User: The target is an acylphosphatase-like domain-containing protein from diatoms (Bacillariophyta), possibly just one domain of it, and the design is a 79-residue minibinder.

Target sequence: MGHASAFLVTPRSSTSPPTTSGNTALFLASTDHGDDDFVAKRIIVKGDVQGGYYRSCVLNEAGRFRRLVGTMSPPDDTDTAEIYVEGNSKMVEGFVRWCKRSKVGMSQVVGVEEVRDEEPTGLYDDFYCKTH

Starting design: QSEEEELREILRYLLAYLKGEVNDNEEVREYAIEYVGINQDDDSKEIVREMSDEELKEFVKYLIMIAKGDEEMLERLEQ

Predicted complex (target, then binder):
Amino acid sequence: MGHASAFLVTPRSSTSPPTTSGNTALFLASTDHGDDDFVAKRIIVKGDVQGGYYRSCVLNEAGRFRRLVGTMSPPDDTDTAEIYVEGNSKMVEGFVRWCKRSKVGMSQVVGVEEVRDEEPTGLYDDFYCKTH
Amino acid sequence: QSEEEELREILRYLLAYLKGEVNDNEEVREYAIEYVGINQDDDSKEIVREMSDEELKEFVKYLIMIAKGDEEMLERLEQ
Repeated sequence: MGHASAFLVTPRSSTSPPTTSGNTALFLASTDHGDDDFVAKRIIVKGDVQGGYYRSCVLNEAGRFRRLVGTMSPPDDTDTAEIYVEGNSKMVEGFVRWCKRSKVGMSQVVGVEEVRDEEPTGLYDDFYCKTH
Repeated sequence: QSEEEELREILRYLLAYLKGEVNDNEEVREYAIEYVGINQDDDSKEIVREMSDEELKEFVKYLIMIAKGDEEMLERLEQ
């Protein structure tokens, strides 16, 4: 066992020019080649934002249906939360408009305190809510 | 009032779709579009229009989750 393990994932199977298109490198360089629609925003929401219901809505509206990546701040005992998203500019703008509605569904009242433009990191591959 | 009744009718149809009692994806899409136009905004309509049939089914499940959460929240507030 021990003498075969290094050979299974050995460096010699890695190609130094990994034919990687450089898409990963573009993220690390923080500049998008021909992707001027990839944007990031940080959104501060206020209201009934700490419950599992609202946070499930955020997961669906940002992550599942708009395919945005990023994160939501962990729940706390304030009435505000922070949502960070990266993705297609039209989808990010649509998500911001969704956040700006005065209610979620029939019963939740939520508003937006601040929307701040940021430089996308390219380091997220999913949208998730932090627990801590 | 008439919006609330319209939303309830739409949700009954969408639930029937998830139960397999109806199978017309184009009709389901139109009902989902109407629901989001009343309950969300016009930008959400375009998202639903562009969904695949598989994405549409997942979206319908989401709409039902919202409706159930709204009922539970209202019941708690009335207690």

How does the design sit?

Expert: The structures and all changes in binding are computed, not measured. The binder's fourth helix lies along a target helix, with Y62 against target C57, N60, E61 and F65. Binder F59, M51 and I47 gather around target F65 and R66. Binder D43, E55 and E58 form salt bridges with target R97, R67 and R64, while N39 and Q40 make backbone hydrogen bonds to target R101. This design is the first baseline.

User: What does N39Y+I66E do?

Expert: Predicted binding is essentially unchanged, so the baseline stays. Y39, in the second helix, trades the bond to target R101 for packing on V104. E66, in the fourth, hydrogen-bonds to target W98 and, through the backbone, Y53, but brings negative charge near target E61. Gains and costs may cancel.

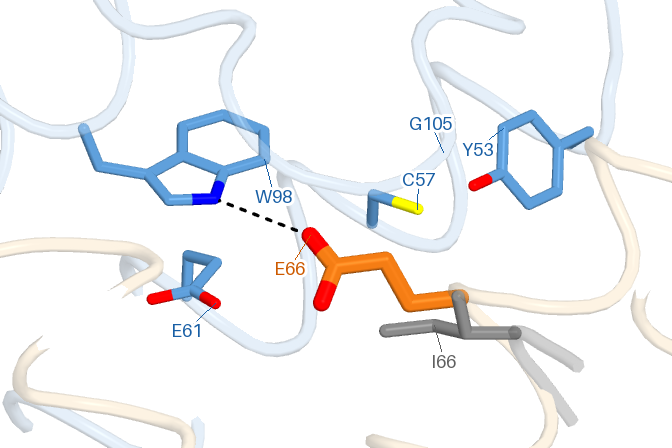
I66E beside target Y53, C57, E61, W98 and G105, with the old side chain gray, the new one orange and target residues blue. Throughout, dashed lines are the polar contacts of just the one model drawn; the discussion ignores those that don't recur across predictions.

User: And E72K, in the fourth helix?

Expert: The predicted effect is neutral, and the edit is dropped. Neither side chain holds a contact with the target, which probably explains why reversing the charge matters so little.

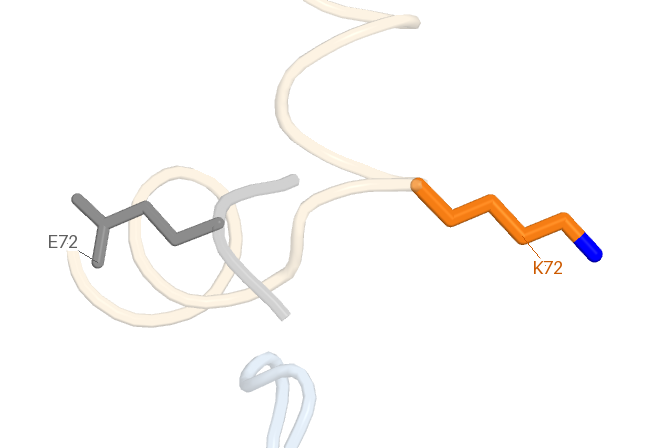
E72K, with the old binder overlaid on the new pose and no target residue near enough to draw.

User: What about E55P?

Expert: Predicted affinity holds level, leaving the baseline as it is. Proline, in the fourth helix, gives up the salt bridge to target R67, so that pairing looks dispensable. Binder I47 gains contact with target F65, as it does in both earlier rounds, without evident benefit.

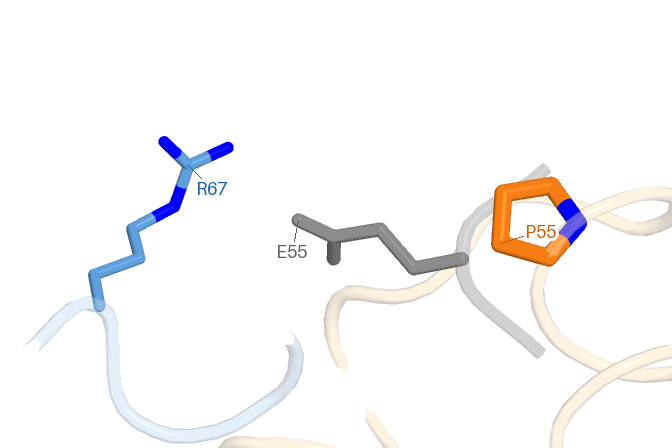
E55P beside target R67.

User: How does L7K+Y62F fare?

Expert: It is a poorer predicted binder and is set aside. The model cannot place it reliably, so its contacts are unknown. Phenylalanine lacks the hydroxyl with which Y62 can bond to target E61, while lysine puts a charge at a first-helix position that only grazed target M106. Either could be responsible.

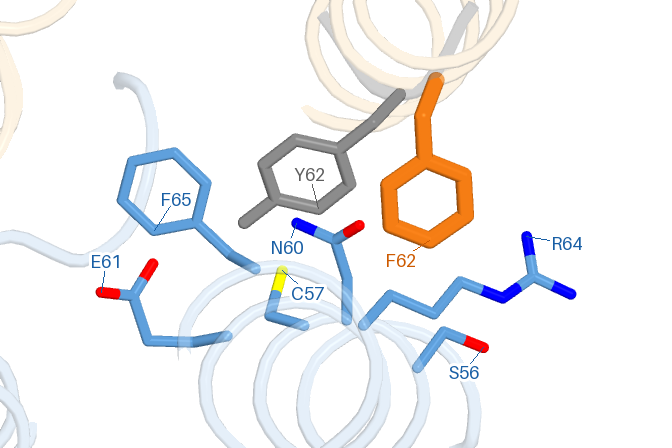
Y62F among target S56, C57, N60, E61, R64 and F65.

User: What happens with F59D?

Expert: Predicted binding stays about the same, and so does the baseline. Aspartate hardly reaches target F65, where the phenylalanine packed. The binder shifts: Y62 leaves F65, but binder S44 and I47 settle against it, and S44 hydrogen-bonds to target R66. These contacts may compensate for the lost ring.

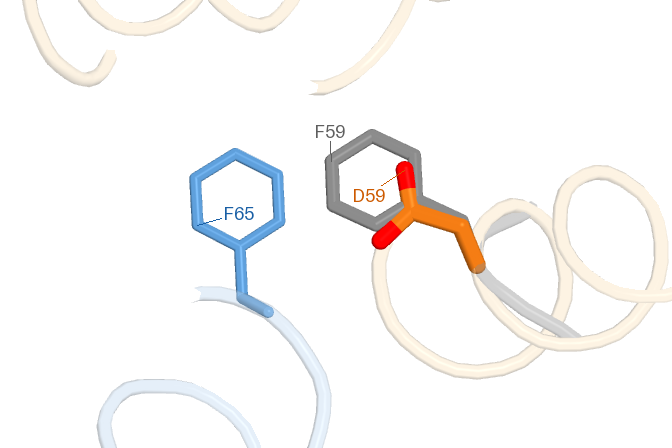
F59D near target F65, with the old binder overlaid on the new pose.

User: And N39M+M73L?

Expert: The model sees no real difference, and neither edit is kept. M39 retains the bond to target R101, which uses the backbone and needs no particular side chain. In the fourth helix, L73 brushes target M106 where methionine brushed Q108.

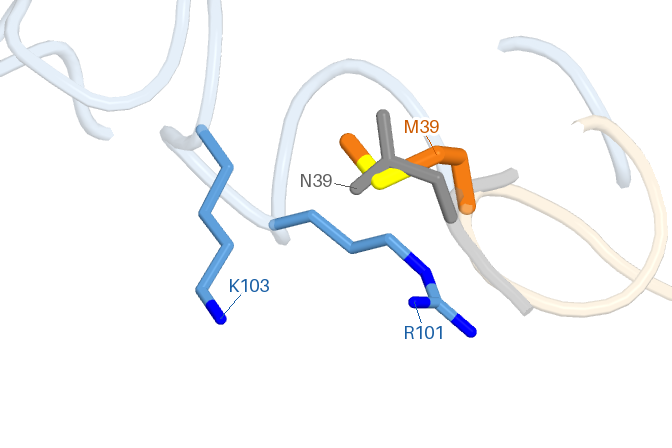
N39M near target R101 and K103, with the old binder overlaid on the new pose.

User: What does M73F do?

Expert: Predicted affinity is about level, so the baseline stands. The ring packs on target V104, a reasonable nonpolar match, but covering this loop residue apparently adds little.

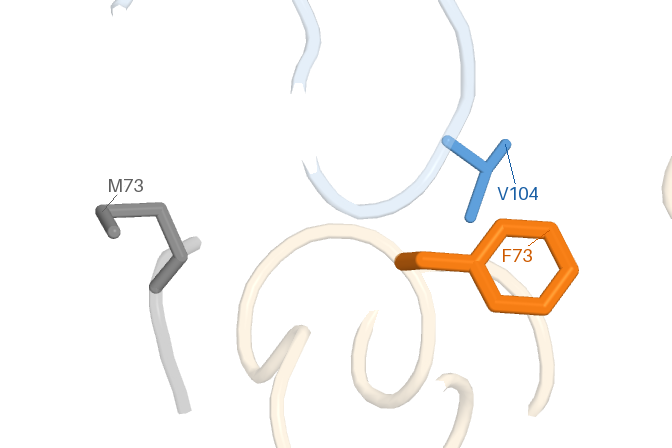
M73F beside target V104, with the old binder overlaid on the new pose.

User: What about I66L?

Expert: Predicted binding is improved, and this becomes the baseline. Isoleucine only skimmed target Y53, C57 and G105, whereas L66 makes a backbone hydrogen bond to Y53. Elsewhere, binder V36 and Q40 pack on target F65 and D41 pairs with target R66, while the Y62 contact with F65 and the E58 bridge to target R64 disappear.

E66 also bonded to Y53 without a net gain, so that bond is an incomplete explanation. Leucine suits helices better than isoleucine and brings no charge near target E61, which may help the binder seat itself.

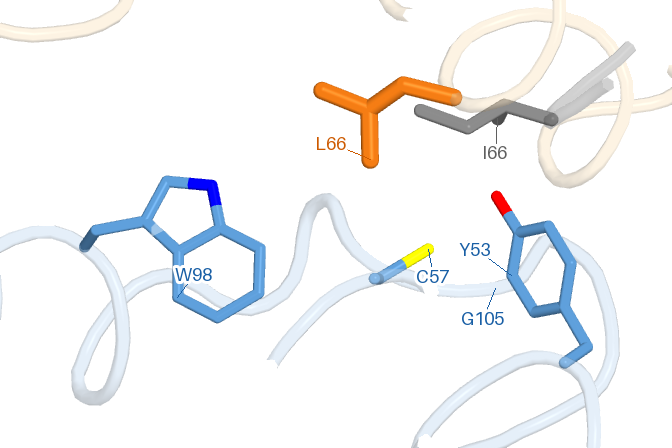
I66L among target Y53, C57, W98 and G105.

User: How does E58M+K68A fare?

Expert: Predicted affinity falls, and both fourth-helix edits are discarded. Position 58 only grazes target R64 before and after, and position 68 has no lasting contact, so the contacts don't explain it. Losing an acid near that arginine might matter.

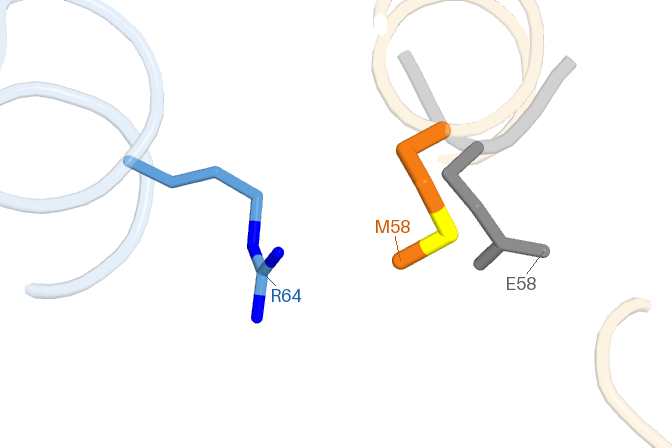
E58M beside target R64.

User: And F59M+Y62W?

Expert: The predicted effect is negative, so the baseline holds. M59 still packs on target F65, but W62 lies against target N60 and R64, losing the tyrosine's packing and hydrogen bond with E61. The binder shifts and its M65 leaves target C57, though D43 gains a bridge to target R97. The larger ring may fit poorly, but the edits aren't separated.

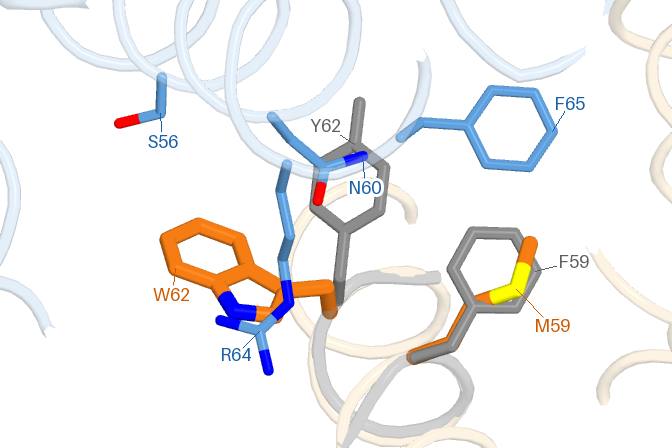
Y62W and F59M near target S56, N60, R64 and F65, with the old binder overlaid on the new pose.

User: What happens with A67P+K68E?

Expert: This variant is less likely to bind, by the model, and is dropped. Neither original residue holds a target contact, and P67 merely brushes target Y53. Yet binder D41 loses its bridge to target R66, and M65 comes away from target C57. Proline may distort the fourth helix, although the charge reversal could contribute.

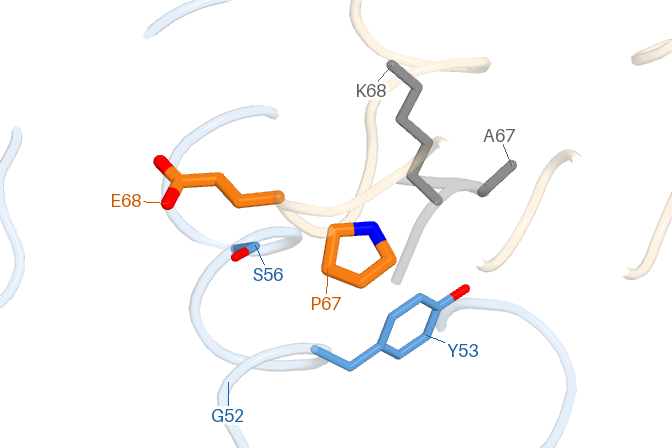
K68E and A67P near target G52, Y53 and S56, with the old binder overlaid on the new pose.

User: What about Q40I+I47V?

Expert: Predicted binding is reduced, so neither is carried forward. Loop residue Q40 bonded to target E61 and R101 and packed on F65, while isoleucine makes only glancing contacts. V47, in the third helix, still packs on target F65 and M91 and adds R66. The binder shifts, separating V36 from target F65 and D41 from target R66. A branched, nonpolar residue may suit this charged patch badly, though valine could share the blame.

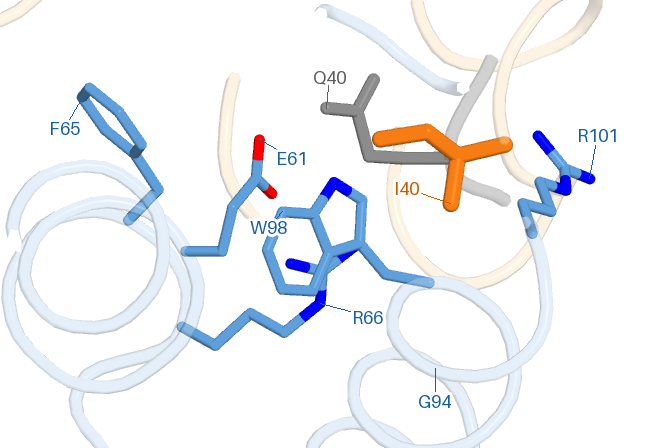
Q40I among target E61, F65, R66, G94, W98 and R101.

User: And I47R+Y62K?

Expert: Predicted affinity falls sharply, and the baseline remains. No dependable pose emerges. The edits replace the isoleucine on target F65 and M91 and the tyrosine on target N60 and E61 with flexible, positive side chains. Lost packing is a plausible cause, as is repulsion from the target's arginines.

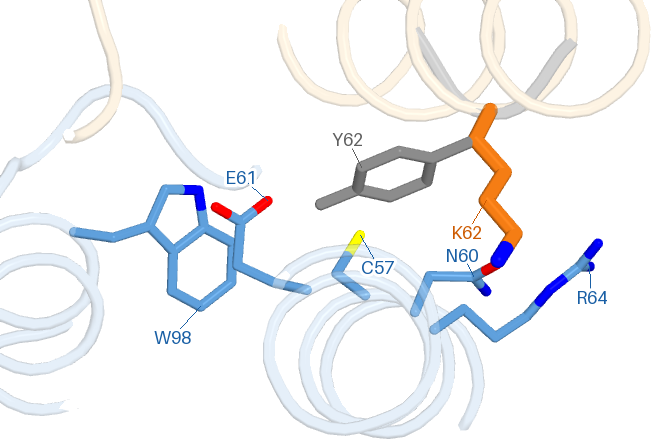
Y62K near target C57, N60, E61, R64 and W98, with the variant overlaid on the baseline's pose.

User: What does Q40K+F59K do?

Expert: It is a far better predicted binder and becomes the baseline, with L66 retained. K40 keeps the backbone bond to target R101 but gives up glutamine's contacts with E61 and F65. K59 still packs on target F65, presumably through its long hydrocarbon stem.

The binder shifts, and D41 exchanges its bridge to target R97 for packing and a salt bridge with R101, despite nearing target E61. Binder V36 and S44 leave target F65. Neither lysine forms a salt bridge with the target, so the gain may come from the new seating, and neither can be credited alone.

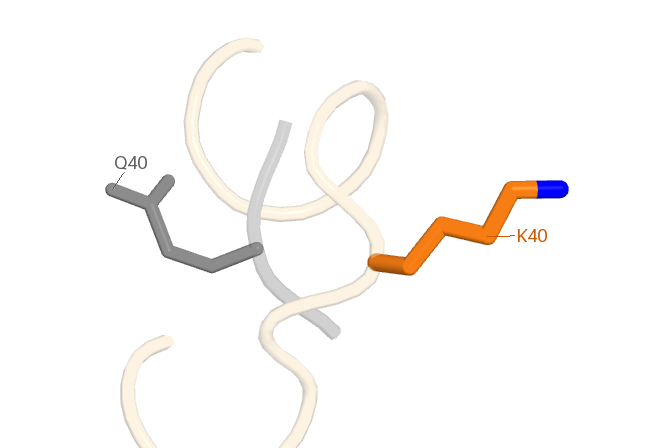
Q40K, with the old binder overlaid on the new pose and no target residue near enough to draw.

User: How does N39M+L66I fare?

Expert: Predicted binding is greatly reduced, with no trustworthy pose, so both are rejected. In the baseline, N39 only skims target R101, and L66 only skims target Y53 and C57, so the contacts don't explain such a drop. N39M was tolerated earlier and leucine outdid isoleucine, which points toward position 66, though the background has since changed.

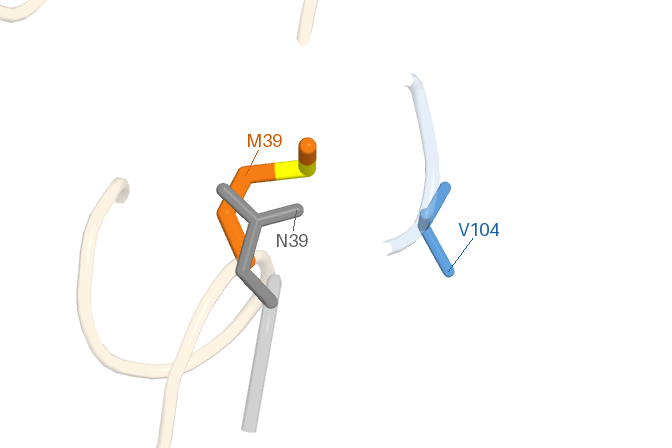
N39M near target V104, with the variant overlaid on the baseline's pose.

User: And G37S?

Expert: Predicted binding is unchanged, as is the baseline. This second-helix position has no steady target contact with either residue, so the added hydroxyl seems to have little to offer.

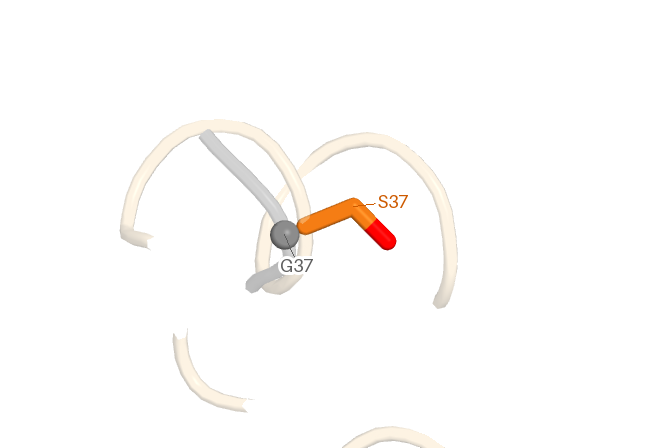
G37S, with no target residue near enough to draw.

User: What about L63I+M73L?

Expert: The predicted effect is negligible, and the edits aren't kept. Position 63, in the fourth helix, holds no target contact either way. L73 touches target M106 more lightly than methionine did, again suggesting a tolerant position.

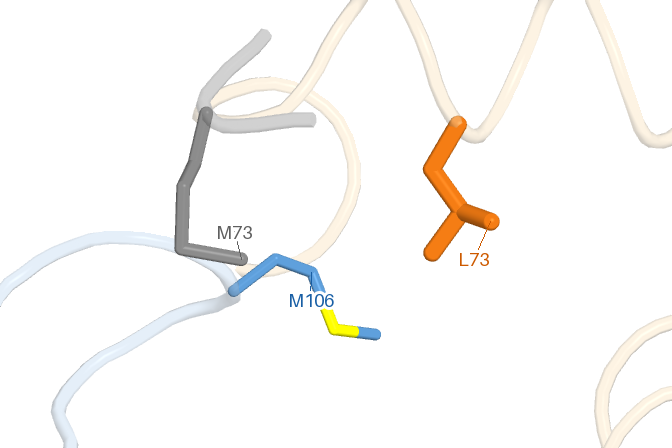
M73L beside target M106, with the old binder overlaid on the new pose.

User: Which design is best overall?

Expert: The one carrying Q40K+F59K+I66L, a far better predicted binder than the start, with a confidently modelled interface.

Final design: QSEEEELREILRYLLAYLKGEVNDNEEVREYAIEYVGINKDDDSKEIVREMSDEELKEKVKYLIMLAKGDEEMLERLEQ

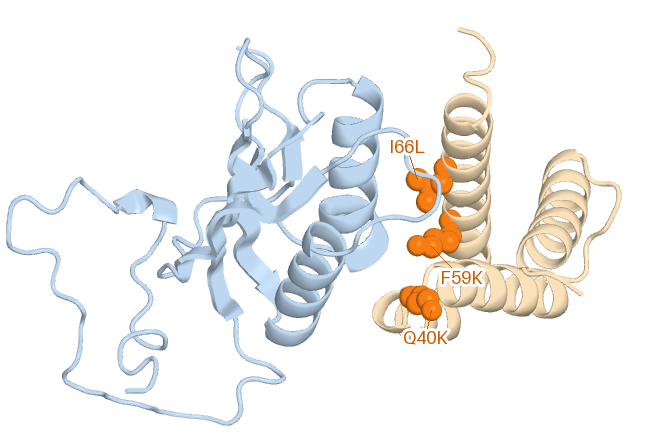
The final complex, with the target pale blue, the binder pale orange and side chains that differ from the start as orange spheres.

User: So what does this target want from a binder?

Expert: The predictions favor tyrosine at binder position 62, packed on target C57, N60, E61 and F65 and hydrogen-bonded to E61. Every variant replacing it fares worse, though each carries a second edit. Around it, they favor leucine at 66, with I47 on target R66 and M91, and binder M65 on target Y53 and S56. Lysines at 40 and 59 are favored as a pair, one making a backbone bond to target R101 and the other lying on F65, which needs no aromatic partner at 59.

In the final model, acids meet the target's arginines: binder D41 pairs with R66 and R101, D43 with R97 and R101, E58 with R64, and E55, apparently optional, with R67. Edits at binder 37, 63, 72 and 73 change little.

The predictions argue against returning to isoleucine at 66 and, less certainly because the edits came in pairs, against proline at 67, isoleucine at 40, arginine or valine at 47, and removing the acid at 58.